Interviewer: Which surface of the target does the binder cover?

Designer: Mostly a helical face rich in histidine, valine and arginine, along with part of the N-terminal segment. The target is an ArsR family transcriptional regulator from Halobacteria, and the binder is an antibody Fv. All structures and binding outcomes here are computed, not measured.

Interviewer: The target sequence is: MTTDHHESDVGSSLDAMFDVLSHRYRRRILVEVYRRTDRRRRSAFRVEAFSTRDELPEACRVRLHHVHLPKLAAAGFITWDRERGVVDRGPRFREIEPAIRLLHDNREKLPDDWL

The starting design is: VH: QVQLQESGPGLVKPSETLSLTCTVSGGSLSSIDLYVGWIRQPPGKGLEWIGSIYSLGITLYNPSLKSRVTISVDTSKNQFSLKMNSMTAADTAVYYCARIEWKYDESSRNGYVMVFAYWGQGTLVTVSS VL: QSALTQPPSVSGAPGQRVAISCTGSSADLENLEPFHWYQQLPRTAPKLLIYGKNNRPSGVPDRFSGSQSGTSASLVITGLQPEDEADYFCQSTDEDTLYSVFGTGTKVTVL

Computed backbone of the complex, before any changes:
Amino acid sequence: MTTDHHESDVGSSLDAMFDVLSHRYRRRILVEVYRRTDRRRRSAFRVEAFSTRDELPEACRVRLHHVHLPKLAAAGFITWDRERGVVDRGPRFREIEPAIRLLHDNREKLPDDWL
Amino acid sequence: QVQLQESGPGLVKPSETLSLTCTVSGGSLSSIDLYVGWIRQPPGKGLEWIGSIYSLGITLYNPSLKSRVTISVDTSKNQFSLKMNSMTAADTAVYYCARIEWKYDESSRNGYVMVFAYWGQGTLVTVSS
Amino acid sequence: QSALTQPPSVSGAPGQRVAISCTGSSADLENLEPFHWYQQLPRTAPKLLIYGKNNRPSGVPDRFSGSQSGTSASLVITGLQPEDEADYFCQSTDEDTLYSVFGTGTKVTVL
């Protein structure tokens, strides 16, 4: 295995949220899950389509695969099927969803590179 | 235990192309997680990263070598190739392949760090007329 | 492509403590991931010794330890033994480009 899977979570829920939100690509993934998740759509998204749409540089695509997706999955905020390349909301997404909504609803007050 | 073995010619003429192969075997390998970096060491000198191949088939190269290097993979044979064009005497070195792993480090702000976890024994390539 | 700076050599008697520094260039200081250390015994390939802050792979004795601050790292060997005589290299990766950079190397001599 080229990337460790870390099953243990951090103790503080708020600290875990800030840690996850400290990188723009993790924010972009969570916002994408937030925007696509509603009770009527249930749609997951493909990582390749996301990367192509945002024109991510090759190094960024590598780090997305080996660092950011594993980190979000270990925190429980997403599920990630590596074989199918599909991301969906995780069992703990409800814990971070209010923070994502707050940032999204107030995005005009944030720095231009928040995403 | 993961094992890597470099193979290829030990002598290359100036201006010709070096072609090396790295075969990865042993351990609990997954074909979807089999990735390698190529590193070289001129005699008596330090280590220089040449390039790596990662997930999605993406290759990244040292900018100083990028114009003459190609790294590729044959996943059915767990073999990785390095080709380097226009060889000169300055390219004389021991060439290593190393398995890339992404390890958890709790002190890293992003959680995972990239390491060269296992190295081949290396193969000396001499560029000489 | 800049290399990470290390002292060319350090030495110590058996049982003593030696420390090796590793420092990124000013151009790279803001983008480097945590540093790693490799041991290269004479005429052998490098071997991963310490990664990140102070993680030892299986089989590495606890007399080897690491520490780091954002711009630099240190490898410490306590209880120096004759078999520790080797070259030691630090390594890091640029966070944005994923380019890897190695240190200039430090020869440890056991007196």

How do they meet?

Designer: I mark heavy and light chain residues with H: and L:, leave target residues unprefixed, and number each chain sequentially. H:W102 lies against H66 and V67, L:L98 rests on A59, V62 and R63, and salt bridges join L:E33 to R63 and H:D33 to R82.

Interviewer: What does Y to M at position H:112 do?

Designer: Predicted binding is about the same. The tyrosine, in CDR-H3, touches T3, D4, V67, P70 and K71 and hydrogen bonds to the D4 backbone. Methionine keeps only V67, which suggests the wider reach is dispensable. The start remains the working design.

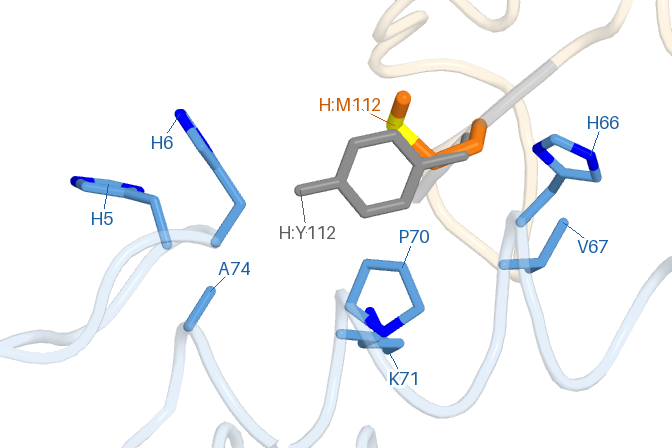
Y to M at position H:112, with the old side chain gray, the new one orange, and target residues including V67, P70 and K71 blue. Dashes in these pictures mark polar contacts in a single prediction; some don't hold up in repeat predictions, and the text doesn't count them.

Interviewer: And E to W at position L:95?

Designer: The mutant is level by the score. This CDR-L3 position keeps its backbone hydrogen bond to R63, and tryptophan adds packing against H23, R63, V67 and H68. The extra surface brings no computed benefit, so glutamate stays.

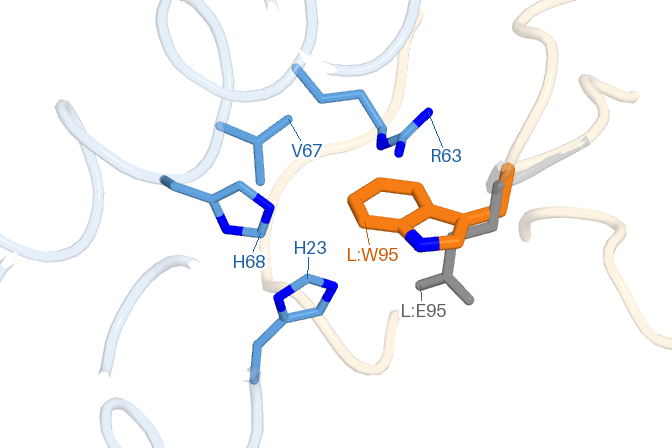
E to W at position L:95, beside H23, R63, V67 and H68.

Interviewer: What about W to N at position H:102?

Designer: It is computed to be neutral. Tryptophan pairs its CDR-H3 backbone with T2 and D4, contacts T3, H66 and V67, and hydrogen bonds to H66. Asparagine loses the pairing but touches T2 and bonds to both the side chain and backbone of H66. That may compensate, as may H:N110 reaching V67 and H:M114 reaching H66.

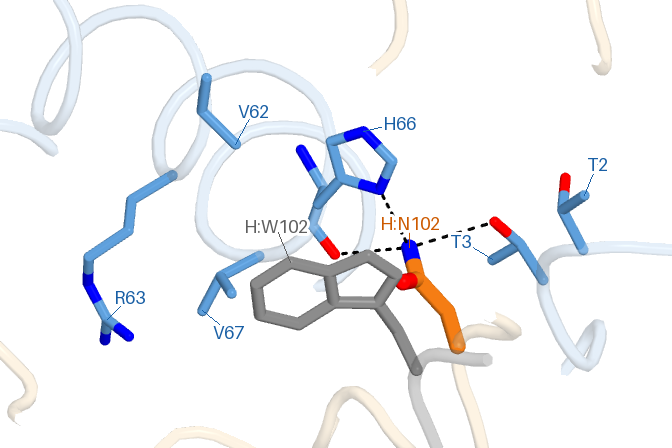
W to N at position H:102, with T2, T3, H66 and V67.

Interviewer: How does Y to F at position H:112 fare?

Designer: Predicted binding hardly moves. Without the hydroxyl, the hydrogen bond to D4 goes, and the ring touches just V67 and P70. As with methionine, a hydrophobic group reaching V67 appears adequate here.

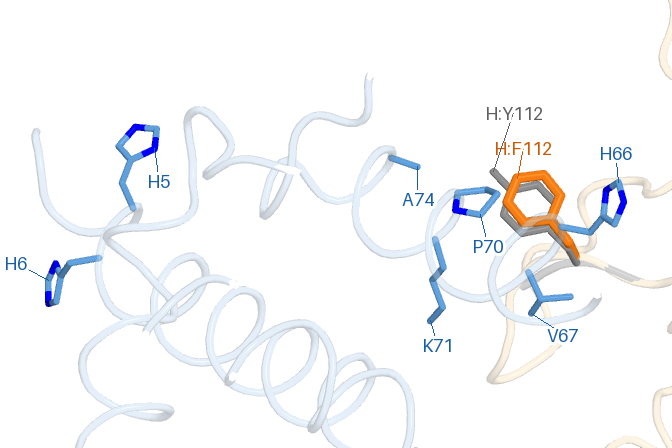
Y to F at position H:112, near V67, P70 and K71.

Interviewer: And W to Y at position H:102?

Designer: That is predicted to impair binding. Tyrosine still lies against H66 and V67, but loses both the backbone pairing with T2 and D4 and the hydrogen bond to H66. Since asparagine keeps that bond and is tolerated, polar fit may matter more than aromaticity in this setting.

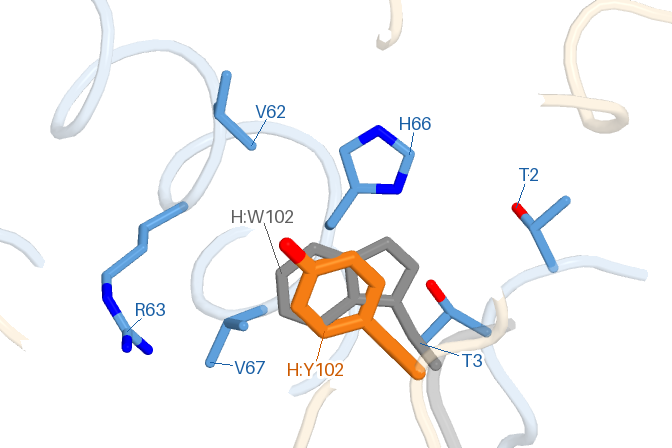
W to Y at position H:102, with T2, H66 and V67.

Interviewer: What comes of Y to F at position H:104?

Designer: It is roughly a tie by the score. Either ring, projecting from CDR-H3, rests against the target's H6, so the hydroxyl seems unnecessary. H:S55 gains a backbone hydrogen bond to H66, but the working design is unchanged.

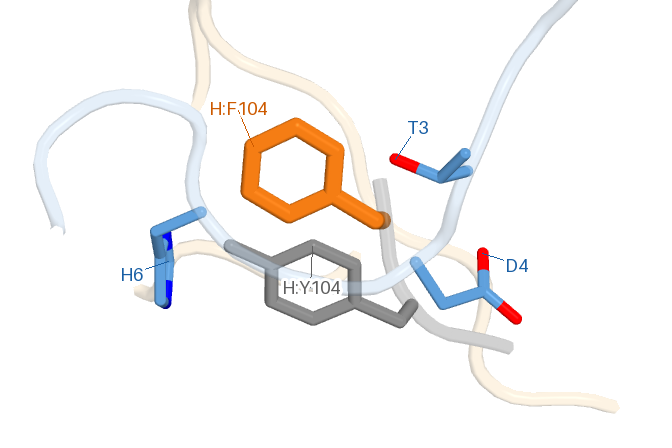
Y to F at position H:104, next to T3, D4 and H6.

Interviewer: And T to Y at position H:59?

Designer: It is computed to be strongly unfavorable. The threonine, in CDR-H2, only grazes E58, and the mutant cannot be placed reliably on the target. A bulky ring might disturb the loop, but there are no dependable contacts to explain the result.

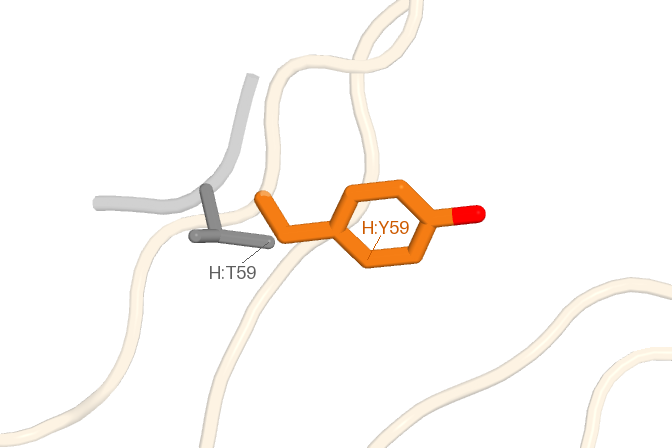
T to Y at position H:59, with no target residue close enough to draw.

Interviewer: What does L to R at position H:56 do?

Designer: It is predicted to improve binding. Leucine in this CDR-H2 position scarcely reaches R61 and H65, whereas the longer, positively charged arginine forms a salt bridge with E48, a plausible source of the gain. H:W102 picks up V62 but loses its hydrogen bond to H66, so that bond is not always required. The H:D33 bridge to R82 and the H:I58 contact with R61 also go. This mutant becomes the working design.

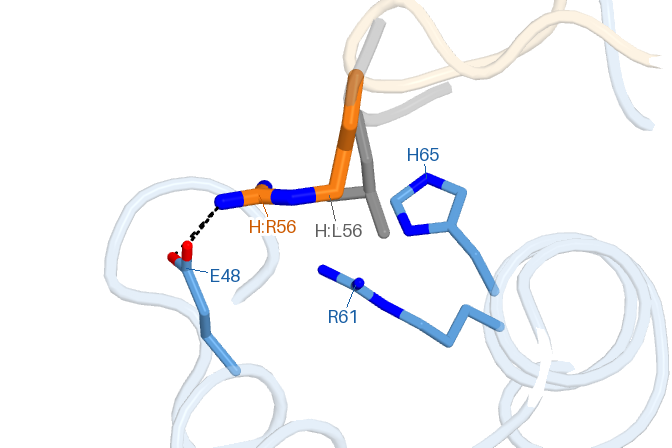
L to R at position H:56, with E48, R61 and H65.

Interviewer: On that background, what about E to D at position L:95?

Designer: The substitution is computed to be neutral. Both acids make a backbone hydrogen bond to R63, and the shorter aspartate trades packing on that arginine for a salt bridge. Shifts elsewhere may cancel out: H:D33 regains R82, for instance, while H:N110 loses its hydrogen bond to R26.

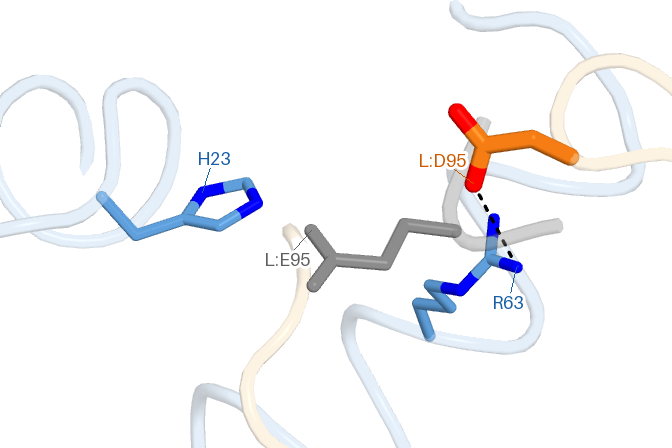
E to D at position L:95, beside H23 and R63.

Interviewer: And D to K at position L:96?

Designer: There is no real difference by the score. Aspartate just brushes A59, while lysine contacts D54 and E55, forms a salt bridge with D54 and pairs its backbone with the target's L56. A positive charge suits that acidic patch, but losses elsewhere, including H:L60 on A59 and H:N110 on R26, may offset it. It is not carried forward.

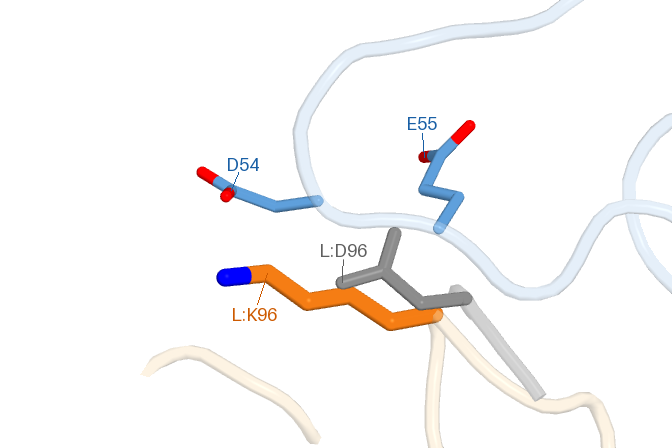
D to K at position L:96, near D54 and E55, with the old binder laid onto the new pose.

Interviewer: How about K to F at position H:103?

Designer: This mutant is far inferior by the score. Lysine has only marginal contact with D4, and phenylalanine finds no stable partner. Its neighbor H:W102 loses the backbone pairing with T2 and the packing on T3, so I suspect an indirect effect on how CDR-H3 sits.

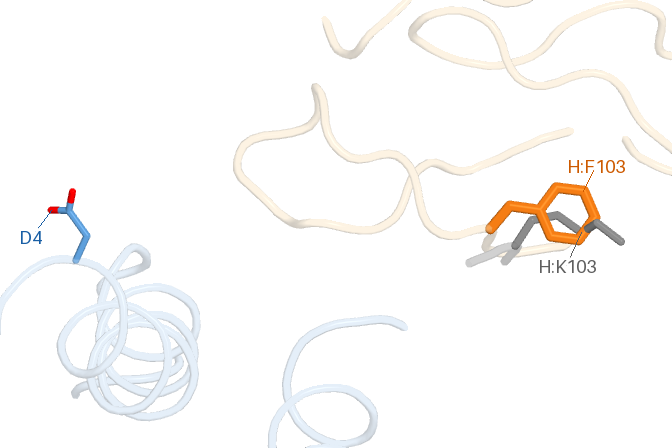
K to F at position H:103, with D4.

Interviewer: What happens with T to V at position L:97?

Designer: It is computed to be unfavorable. Swapping a hydroxyl for a methyl leaves this CDR-L3 residue at the fringe of A59. Elsewhere, H:N110 loses R26, H:Y112 loses P70 and L:E95 stops packing against R63, though other contacts form. The local contacts do not explain the decline.

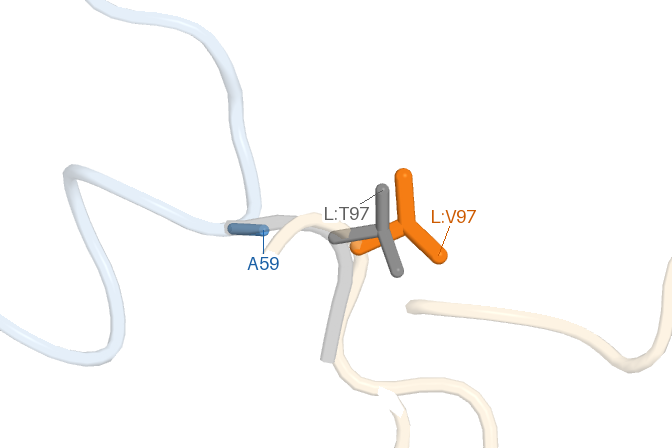
T to V at position L:97, next to A59.

Interviewer: And G to P at position H:111?

Designer: That is predicted to impair binding severely. Proline packs against K71, which glycine hardly reaches, but H:W102 loses its backbone pairing with T2 and D4 and its contact with T3. Proline restricts the backbone, and CDR-H3 probably needs a shape that glycine allows.

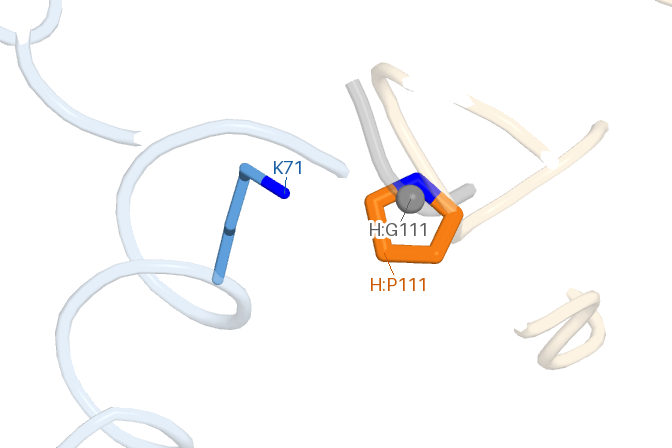
G to P at position H:111, beside K71.

Interviewer: What about L to Y at position L:98?

Designer: By the score it is greatly inferior. Leucine fits against A59, V62 and R63, whereas the mutant has no trustworthy modelled placement. My inference is that this patch of helix accommodates an aliphatic side chain but not a longer, rigid ring.

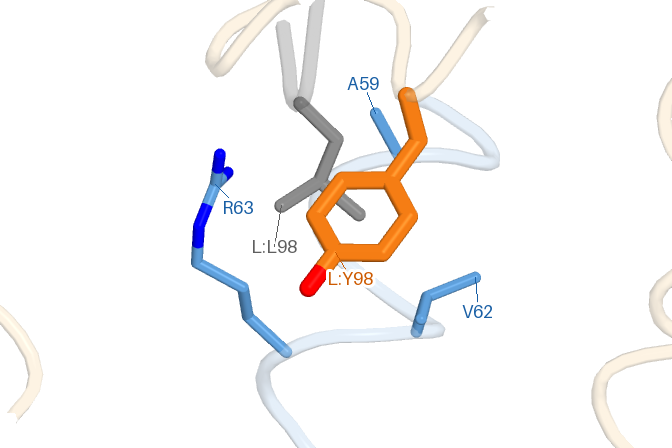
L to Y at position L:98, with A59, V62 and R63.

Interviewer: And Y to I at position H:112?

Designer: It is computed to be highly unfavorable. Isoleucine keeps V67 and gives up T3, D4, P70 and K71, but so does the tolerated methionine. Here, however, H:W102 also lets go of T2, T3 and D4. Branching close to the backbone may distort the loop, although this mutant also carries H:R56, which makes the comparison imperfect.

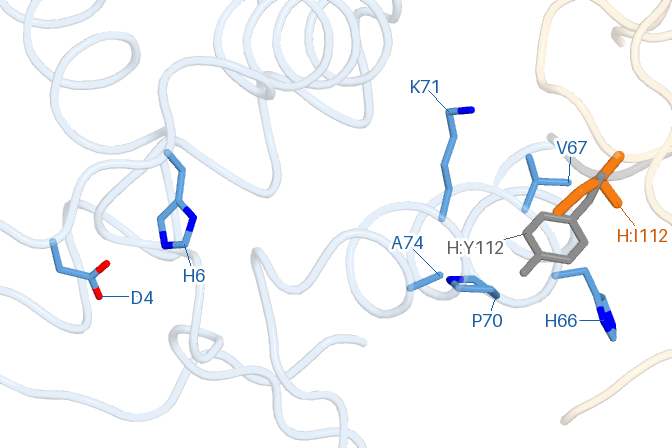
Y to I at position H:112, near D4, V67, P70 and K71.

Interviewer: What does Y to S at position H:35 do?

Designer: The mutant is superior by the score. Tyrosine, in CDR-H1, leans on T2 and H66, while serine hydrogen bonds to H66. H:I32 also gains a backbone hydrogen bond to H65 and packing against R82 and E83, as though the smaller side chain lets the loop settle closer. H:S35 joins H:R56 in the working design.

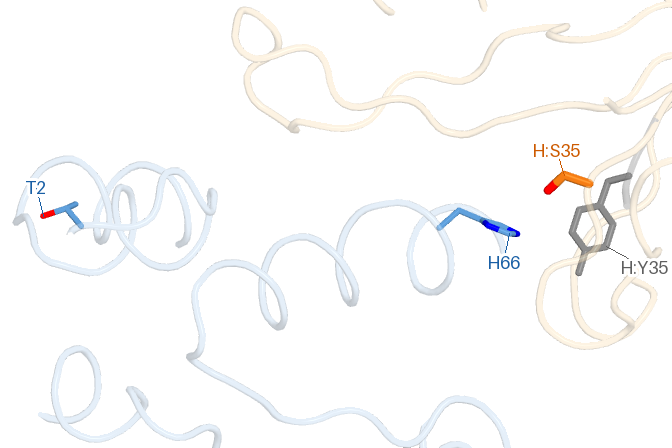
Y to S at position H:35, with T2 and H66.

Interviewer: And S to P at position H:35?

Designer: Proline is predicted to impair binding. It touches T2 and H66 but has no hydroxyl for the hydrogen bond, and the H:I32 contacts with H65, R82 and E83 disappear. Small size alone seems insufficient without serine's polarity or backbone freedom, so serine stays.

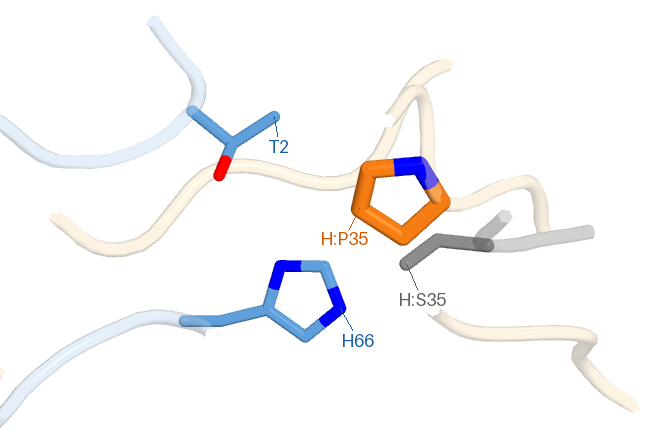
S to P at position H:35, with T2 and H66.

Interviewer: Which design is best overall?

Designer: The one combining L to R at position H:56 with Y to S at position H:35, which is far superior to the start by the score. Its sequence is: VH: QVQLQESGPGLVKPSETLSLTCTVSGGSLSSIDLSVGWIRQPPGKGLEWIGSIYSRGITLYNPSLKSRVTISVDTSKNQFSLKMNSMTAADTAVYYCARIEWKYDESSRNGYVMVFAYWGQGTLVTVSS VL: QSALTQPPSVSGAPGQRVAISCTGSSADLENLEPFHWYQQLPRTAPKLLIYGKNNRPSGVPDRFSGSQSGTSASLVITGLQPEDEADYFCQSTDEDTLYSVFGTGTKVTVL

Its interface is predicted with confidence. In it, H:R56 hydrogen bonds to the R82 backbone instead of bridging to E48, and H:W102 no longer pairs with the N-terminal segment, so neither earlier contact looks essential.

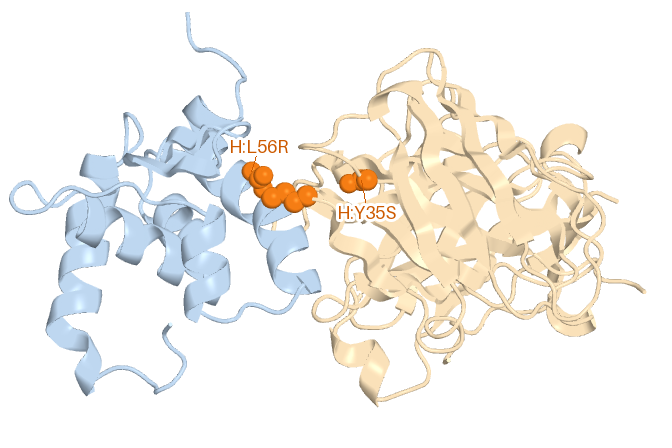
The whole final complex, with the target pale blue, the binder pale orange, and the changed side chains H:S35 and H:R56 as orange spheres.

Interviewer: So what does this target want from a binder?

Designer: The predictions favor hydrophobic cover along the helix from A59 to K71, with polar partners for its histidines. That means leucine at L:98 against A59, V62 and R63, tryptophan at H:102 by H66 and V67, and a small, hydrogen bonding serine at H:35. At H:112 they favor a side chain that reaches V67 without branching near the backbone. On the starting background, phenylalanine or methionine serves there, as does asparagine at H:102.

Around that core, they favor arginine at H:56, and the best design keeps acids facing the target's arginines: L:E33 and L:E95 at R63, and H:D33 at R82.

They disfavor tyrosine at H:59, H:102 or L:98, phenylalanine at H:103, proline at H:35 or H:111, isoleucine at H:112 and valine at L:97. Extra contacts from L:95 or L:96 bring no predicted gain, and loop residues that hardly touch the target can still be costly to replace.